# Shaping a helical minibinder for a bacterial cupin domain

The target was a bacterial ChrR cupin-like domain-containing protein: MASTRVDYDSMDWTSAVPFYGPAAVQAGRELVQLKILSDRRAEGGGIAWLVKFDPPSGKLIKIVATALSDEHVFNLQGGRATKSGQPAHGSGGYSLNPKGQPHSAMIATETTALVIYTGEPDEVHSMELVEIAPAH

The starting design was a 66-residue minibinder: QNYSGMSREELKEELRRARRSYFRLKRYVERLRRNGEAEDEENQDIIEVYKRTKKKYRELKKEVGQ

Here is the predicted structure of the unmutated complex.
Amino acid sequence: MASTRVDYDSMDWTSAVPFYGPAAVQAGRELVQLKILSDRRAEGGGIAWLVKFDPPSGKLIKIVATALSDEHVFNLQGGRATKSGQPAHGSGGYSLNPKGQPHSAMIATETTALVIYTGEPDEVHSMELVEIAPAH
Amino acid sequence: QNYSGMSREELKEELRRARRSYFRLKRYVERLRRNGEAEDEENQDIIEVYKRTKKKYRELKKEVGQ
């Protein structure tokens, strides 16, 4: 068995439709794209990728999903937002979605993260564009 | 959503996805309600998606003929 080594800065972003479903592309825009760094699911391991979310100006990407394995998220740029488009509590850092946990996230700005799944990636229930709510 | 233009195999695949989502979300929402946690904002987002997924599952089930 050999180690995997990649130069992810030289990799291209690829379609996330196989993992996020057809909603990953809306009105010709790639809302989410991936760089798959490793995929060992056929060997009983997990999958790791860089993810990029690209919401249009003035909109939020809203996702509801359930973790099918422990999902470790390391934010590299951006992060989760409130419905008014401001950084959410704990955004821009590390988060863990335990296996079986449904969760919701909103993304208001271009966001990149390293995601490491200990098995299968999330079951995505919904991915939609919503308007940013007025701030008070 | 709109199902016209989908092949029967595409409809069956959508039904399988919707069924899985519906039952997983149902189990979680029932737990939230039992624990008095349904009023939390994040949980309200999950409940809203649950309701839409329930409707989608039932519609696809009819469209495919179960």
């Amino acid at each position: 068995m050999a180690s995997t080594r990649v130069d992810y800065d030289s990799m291209d972003w690829t379609s996330a439709v196989p993992f996020y479903g057809p909603a990953a592309v809306q009105a010709g825009r790639e809302l989410v794209q991936l760089k798959i760094l490793s995929d060992r699911r056929a060997e009983g391991g997990g999958i790791a990728w860089l993810v990029k979310f690209d919401p249009p100006s003035g909109k939020l990407i809203k996702i509801v999903a359930t973790a099918l394995s422990d999902e470790h998220v390391f934010n590299l740029q951006g992060g989760r937002a409130t419905k008014s488009g401001q950084p959410a509590h704990g955004s821009g850092g590390y988060s863990l979605n335990p296996k079986g946990q449904p969760h919701s996230a909103m993304i208001a700005t271009e966001t990149t993260a390293l995601v490491i799944y200990t098995g299968e990636p999330d079951e995505v229930h919904s991915m939609e564009l919503v308007e940013i709510a007025p701030a008070h | 959503q709109n199902y016209s233009g989908m092949s029967r195999e595409e409809l069956k695949e959508e039904l399988r996805r919707a069924r899985r989502s519906y039952f997983r979300l149902k189990r979680y929402v029932e737990r939230l309600r039992r624990n008095g946690e349904a009023e939390d904002e994040e949980n309200q987002d999950i409940i809203e998606v649950y309701k839409r997924t329930k409707k989608k599952y039932r519609e696809l089930k009819k469209e495919v003929g179960q």

The site lay mainly on the target's strands. The binder's first helix faced target Thr66, Gln101, Pro102, Glu123 and His125, while its second met target Lys62, Val64, Pro102 to Ser104, His125, Ser126 and Glu128.

All structures and effects came from computational prediction, and none was confirmed by experiment. Each variant was made from and compared with the working design, the best so far, and its mutations were kept only if it proved superior.

## 1. Arg24 to Trp

Binder Arg24, in the first helix, lay against target Thr66 and formed a salt bridge with target Glu123. Its mutation to Trp was predicted to be harmless. The indole covered target Thr66, Leu68 and His125, perhaps offsetting the lost bridge, while binder Glu42 let go of target Ser104.

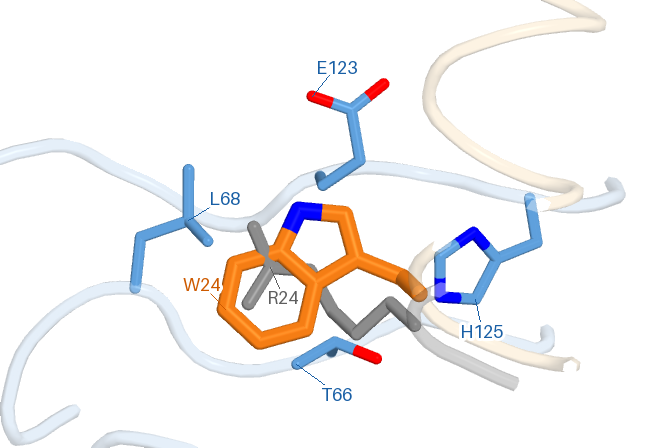
Arg24 to Trp beside target Thr66, Leu68, Glu123 and His125, with the old side chain gray, the new one orange and target residues blue. Only one of the repeated predictions is pictured each time, with dashes for its possible hydrogen bonds; the text follows the consensus of the predictions, so the two can differ.

## 2. Leu25 to Glu and Glu42 to Arg

Binder Leu25 rested on target His125, and Glu42, in the second helix, hydrogen-bonded to the backbone of target Ser104. Changing them to Glu and Arg was expected to hurt. No reliable pose emerged, so neither mutation could be singled out.

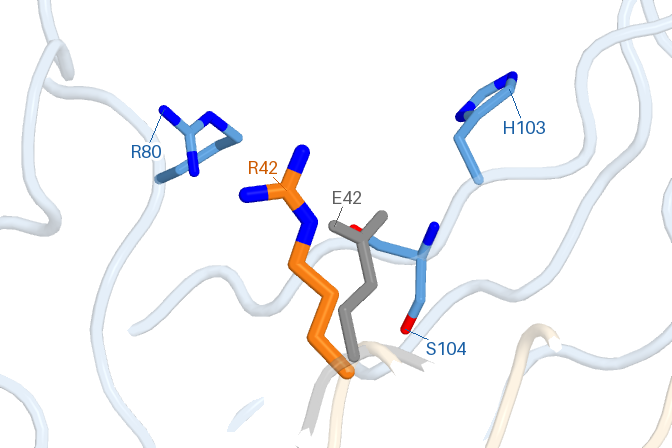
Glu42 to Arg near target Arg80, His103 and Ser104.

## 3. Asp45 to Asn

Binder Asp45, in the second helix, formed a salt bridge with target Lys62. Substituting Asn was predicted to strengthen binding greatly, and this variant became the working design.

Asn45 lay against target Lys62 and hydrogen-bonded to target Ser104. Binder Glu41 also reached target Lys83 and Met106, and Ile46 gained target Val64. An amide can donate hydrogen bonds and costs less to bury than a carboxylate, which may have let the helix settle against the strands.

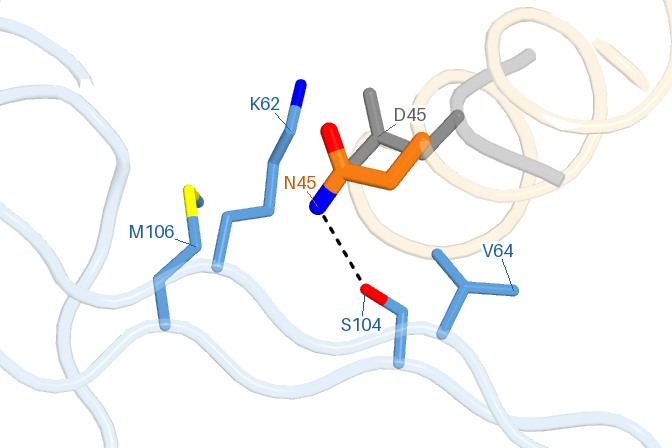
Asp45 to Asn among target Lys62, Val64, Ser104 and Met106.

## 4. Arg24 to Trp and Leu32 to Val

Binder Arg24, which met target Thr66 and Glu123, became Trp, while Leu32, with no lasting target contact, became Val. The pair was expected to enhance affinity and was carried forward.

Trp24 spread across target Thr66, Leu68, Gly100 and His125, although binder Ser21 and Tyr28 lost hydrogen bonds to target Glu123 and Gln101, respectively. Val32 made no contact. Since Trp24 alone had been neutral, the gain could have depended on Val32, the Asn45 background or both.

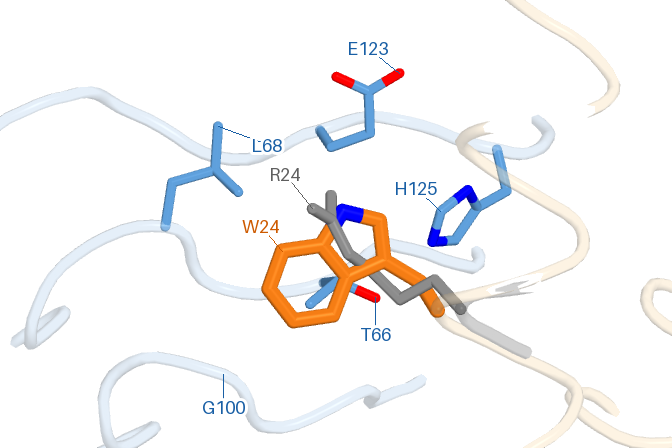
Arg24 to Trp with target Thr66, Leu68, Gly100, Glu123 and His125.

## 5. Ser21 to Ala and Glu59 to Arg

Binder Ser21, hydrogen-bonded to target His125, became Ala, and Glu59, outside the interface, became Arg. No appreciable change in binding was predicted. Ala21 only grazed the histidine and neighboring contacts shifted, suggesting that the hydroxyl was dispensable.

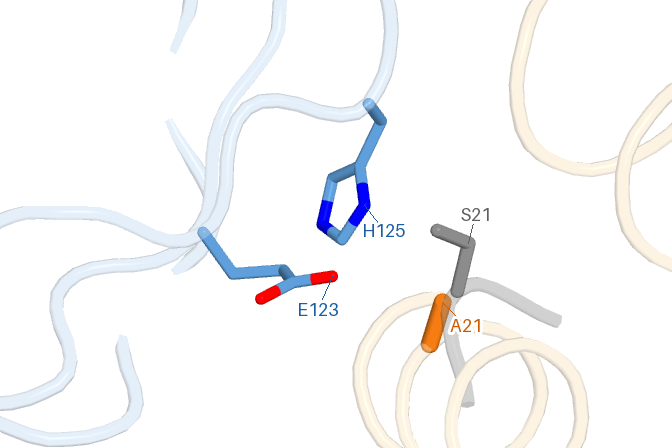
Ser21 to Ala near target Glu123 and His125.

## 6. Arg17 to Lys and Glu37 to Leu

Neither binder Arg17, in the first helix, nor loop residue Glu37 held a steady target contact. Mutation to Lys and Leu was expected to be harmless. Lys17 merely brushed target Glu123 and Leu37 stayed clear, probably leaving little to gain or lose.

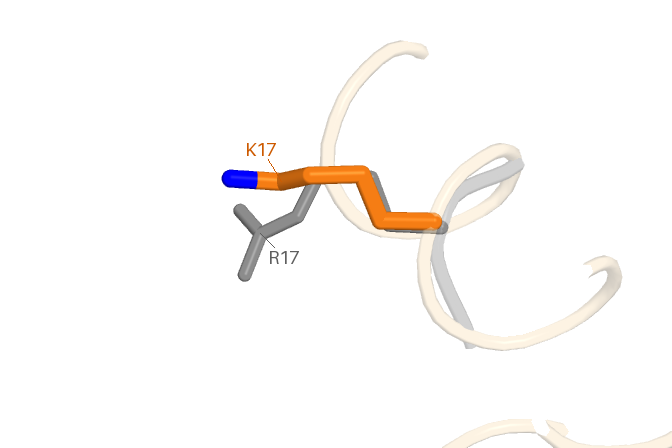
Arg17 to Lys, with no target residue close enough to draw.

## 7. Arg20 to Gln, Ser21 to Ala and Glu41 to Lys

Binder Arg20 formed a salt bridge with target Glu123, and Ser21 bonded to target His125. Glu41 lay against target Thr82, Lys83 and Met106, hydrogen-bonding to that lysine's backbone. Changing the three to Gln, Ala and Lys was predicted to weaken binding severely.

Gln20 and Ala21 scarcely reached the target, and Lys41 placed a positive charge beside target Lys83. With Ala21 tolerated earlier, the lost bridge and the repulsion were the likelier causes.

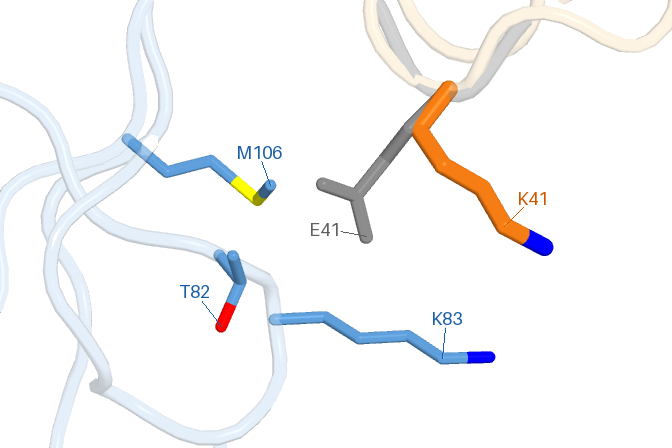
Glu41 to Lys beside target Thr82, Lys83 and Met106.

## 8. Glu41 to Gln

Binder Glu41, which engaged target Thr82, Lys83 and Met106, became its neutral amide. The variant was level with the working design by the score. Gln41 kept only faint contact with target Lys83 and Met106, so a negative charge appeared unnecessary here.

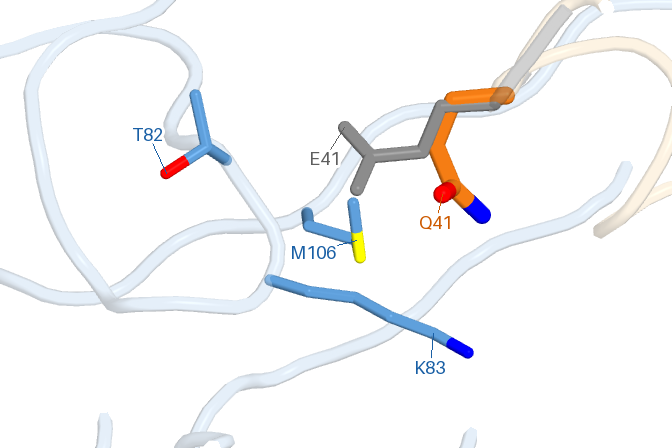
Glu41 to Gln with target Thr82, Lys83 and Met106.

## 9. Tyr3 to Leu

Binder Tyr3, in the N-terminal loop, had no persistent partner on the target. Leu was predicted to be harmless there, presumably because it too stayed outside the interface.

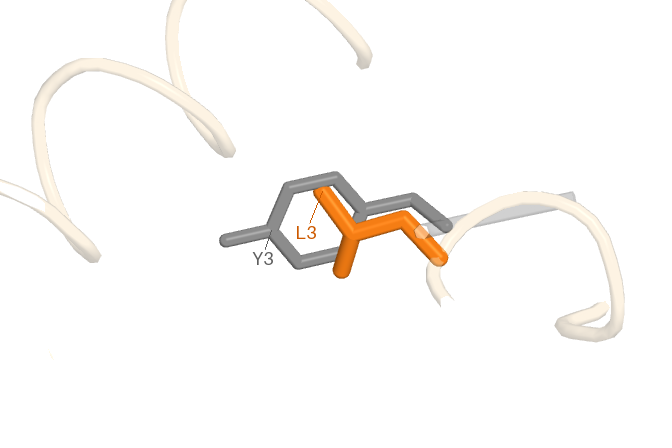
Tyr3 to Leu, with no target residue within drawing range.

## 10. Leu25 to Glu and Glu42 to Arg

These mutations were now made in the design carrying Trp24, Val32 and Asn45, where binder Leu25 still met target His125 and Glu42 held target Ser104. They were expected to reduce affinity sharply, and no dependable pose was found. Burying Glu25, or bringing Arg42 near target Arg80, might have been responsible.

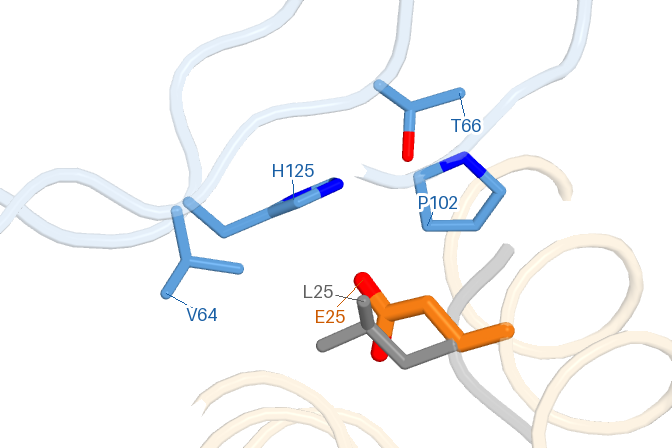
Leu25 to Glu near target Val64, Thr66, Pro102 and His125.

## 11. Glu42 to Asp and Glu63 to Leu

Binder Glu42, bonded to the backbone of target Ser104, was shortened to Asp, and noncontacting Glu63 became Leu. The pair was expected neither to help nor to hurt. Asp42 just skimmed target Arg80 and Ser104, but binder Arg31 bonded to target Gln101 and Ile46 reached target Ser104. These contacts, or the retained charge, may have compensated.

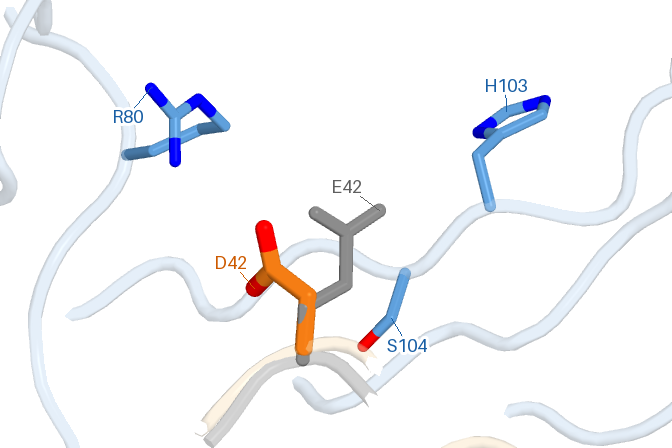
Glu42 to Asp beside target Arg80, His103 and Ser104.

## 12. Glu41 to Met, Glu42 to Leu and Asn45 to Gln

Binder Glu41 engaged the target's Lys83 loop, Glu42 held target Ser104, and Asn45 touched target Lys62 and Ser104. Replacement by Met, Leu and Gln was predicted to be very harmful.

Gln45 still bonded to target Ser104, but Met41 disengaged, Leu42 made only glancing contacts, and binder Ile46 lost target Val64 and His103. New contacts from the first helix to target Val17, Pro18 and Pro22 suggested that the binder had shifted.

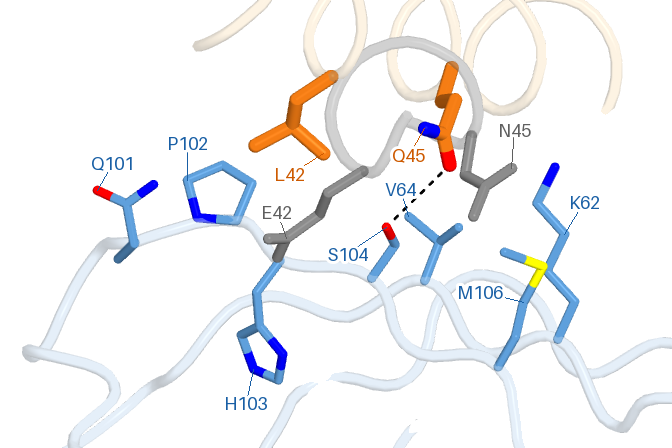
Asn45 to Gln and Glu42 to Leu near target Lys62, Gln101, Pro102, Ser104 and Met106.

## 13. Ile46 to Leu

Binder Ile46, in the second helix, sat against target Val64, Pro102 and His103. Its isomer Leu was inferior by the score. It touched the same residues, so the contacts offered no explanation; isoleucine's branch near the backbone may simply have fitted better.

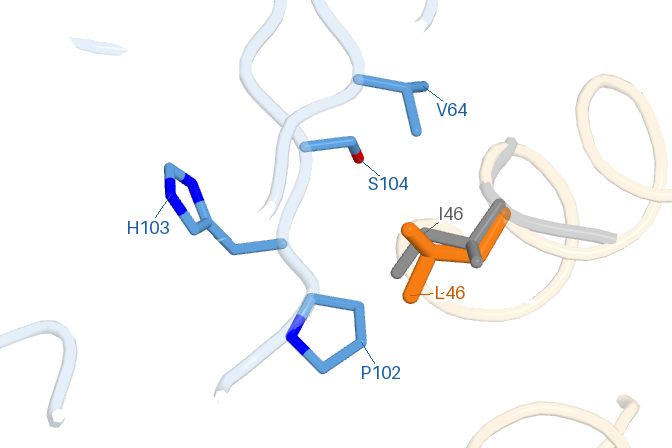
Ile46 to Leu among target Val64, Pro102, His103 and Ser104.

## 14. Ser21 to Ala, Tyr57 to Leu and Gln66 to Glu

Binder Ser21, bonded to target His125, became Ala, while Tyr57 and terminal Gln66, both outside the interface, became Leu and Glu. Together they were predicted to be helpful, and all three entered the working design.

Ala21 rested on target His125 and binder Leu25 gained target Pro102, whereas Trp24 lost target His125 and Ile46 lost target Val64. Leu57 and Glu66 made no contact. Ala21 had brought no gain in other combinations, so the cause remained unclear.

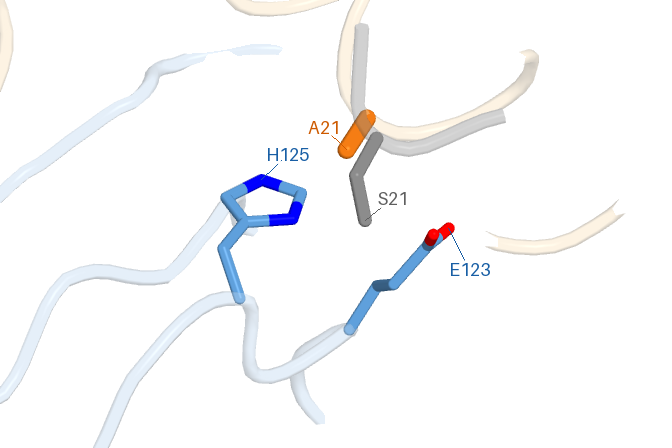
Ser21 to Ala beside target Glu123 and His125.

## 15. Glu42 to Ile, Asn45 to Tyr and Arg52 to Lys

Binder Glu42 and Asn45 hydrogen-bonded to target Ser104, while Arg52 bonded to target Ser126 and paired with target Glu128. Introducing Ile, Tyr and Lys was expected to hurt badly.

Ile42 bonded to target Ser104 through its backbone, Tyr45 lay on target Lys62 and Met106, and Lys52 kept only the salt bridge. The combined loss of side-chain hydrogen bonds plausibly outweighed the aromatic packing.

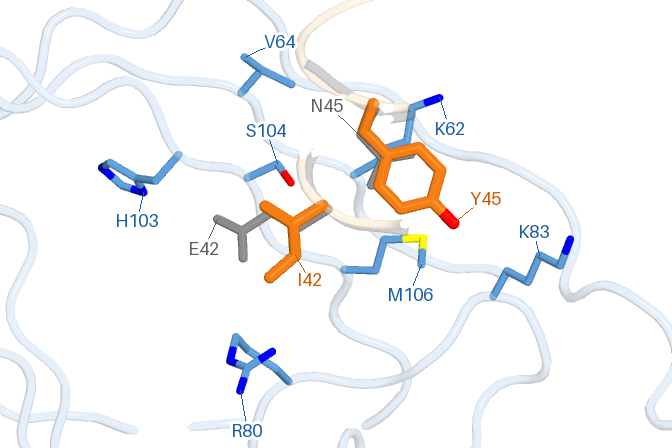
Asn45 to Tyr and Glu42 to Ile near target Lys62, Ser104 and Met106.

## 16. Ser7 to Thr

Binder Ser7 occupied a loop with no stable target contact. Thr was predicted to leave binding essentially unchanged, as might be expected of a similar residue that also stayed clear of the target.

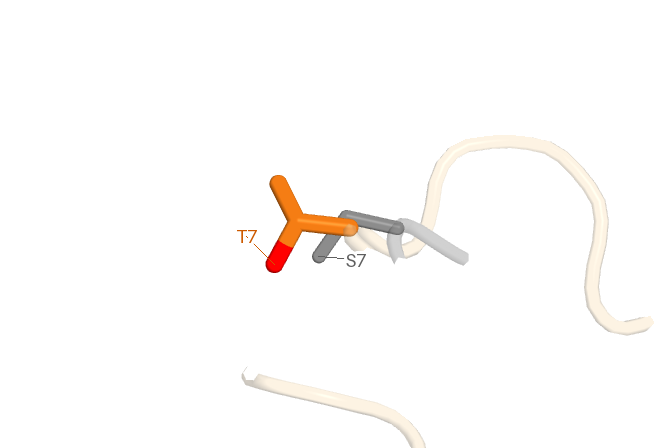
Ser7 to Thr, with no target residue near enough to show.

## 17. Glu42 to Ala and Ile46 to Thr

Binder Glu42 held target Ser104, and Ile46 covered target Pro102, His103 and Ser104. Shrinking them to Ala and Thr was expected to reduce affinity greatly. Ala42 offered only a backbone bond, Thr46 hardly reached the strands, and binder Asn45 lost its bond to target Ser104. The smaller side chains probably left this patch underfilled.

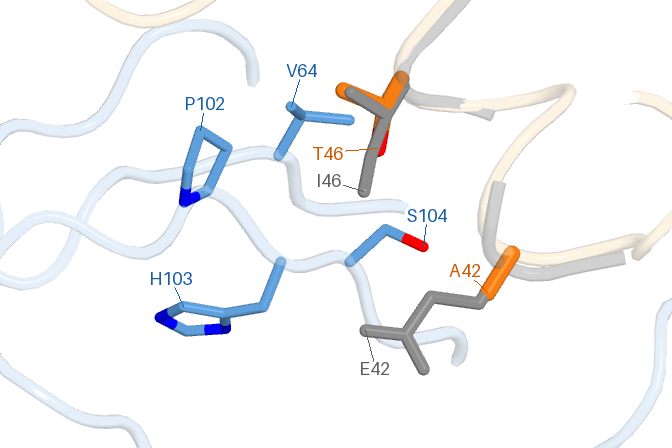
Ile46 to Thr and Glu42 to Ala facing target Val64, Pro102, His103 and Ser104.

## 18. Arg31 to Glu, Gln44 to Phe and Ile46 to Ala

Binder Arg31 hydrogen-bonded to target Gln101, Gln44 had no regular contact, and Ile46 covered target Pro102 to Ser104. With Glu, Phe and Ala in their places, the variant was far inferior by the score and yielded no trustworthy pose. Truncating Ile46 was a plausible contributor, though not an isolated one.

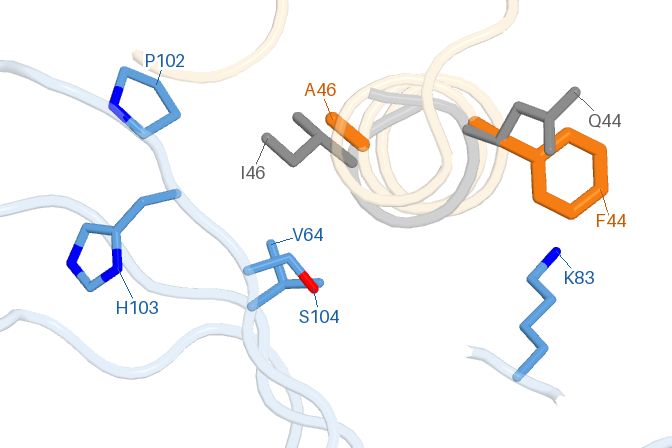
Ile46 to Ala and Gln44 to Phe, laid onto the earlier design's pose, near target Val64, Lys83, Pro102, His103 and Ser104.

## The resulting design

Variant 14 was the best overall, carrying Ala21, Trp24, Val32, Asn45, Leu57 and Glu66. It was predicted to bind far better than the start, with a confidently modelled interface.

Its sequence was: QNYSGMSREELKEELRRARRAYFWLKRYVERVRRNGEAEDEENQNIIEVYKRTKKKLRELKKEVGE

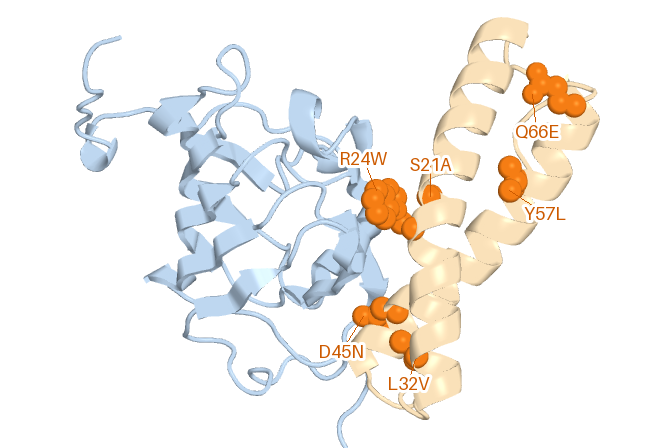
The final complex, with the target pale blue, the binder pale orange and side chains differing from the start as orange spheres.

## What the predictions favored

The clearest preferences lay in the binder's second helix: Asn rather than Asp at 45, facing target Lys62 and Ser104, and Ile rather than Leu at 46, against target Pro102 to Ser104. Position 42 accepted either acid, and 41 accepted Glu or Gln. Binder Glu48 paired with target Lys62, Val49 covered target Val64, and Arg52 joined target Ser126 and Glu128, though none was tested alone.

In the first helix, the best design placed Trp24 over target Thr66 and Leu68, small Ala21 and nonpolar Leu25 against target His125, and Tyr28 on target Pro102. Binder Arg20 and Arg31 supplied polar links to target Glu123 and Gln101.

The predictions argued against combinations that put positive or nonpolar side chains at binder positions 41 and 42, enlarged 45, shrank 46, charged 25 or removed Arg20's salt bridge, although the individual costs were not separated.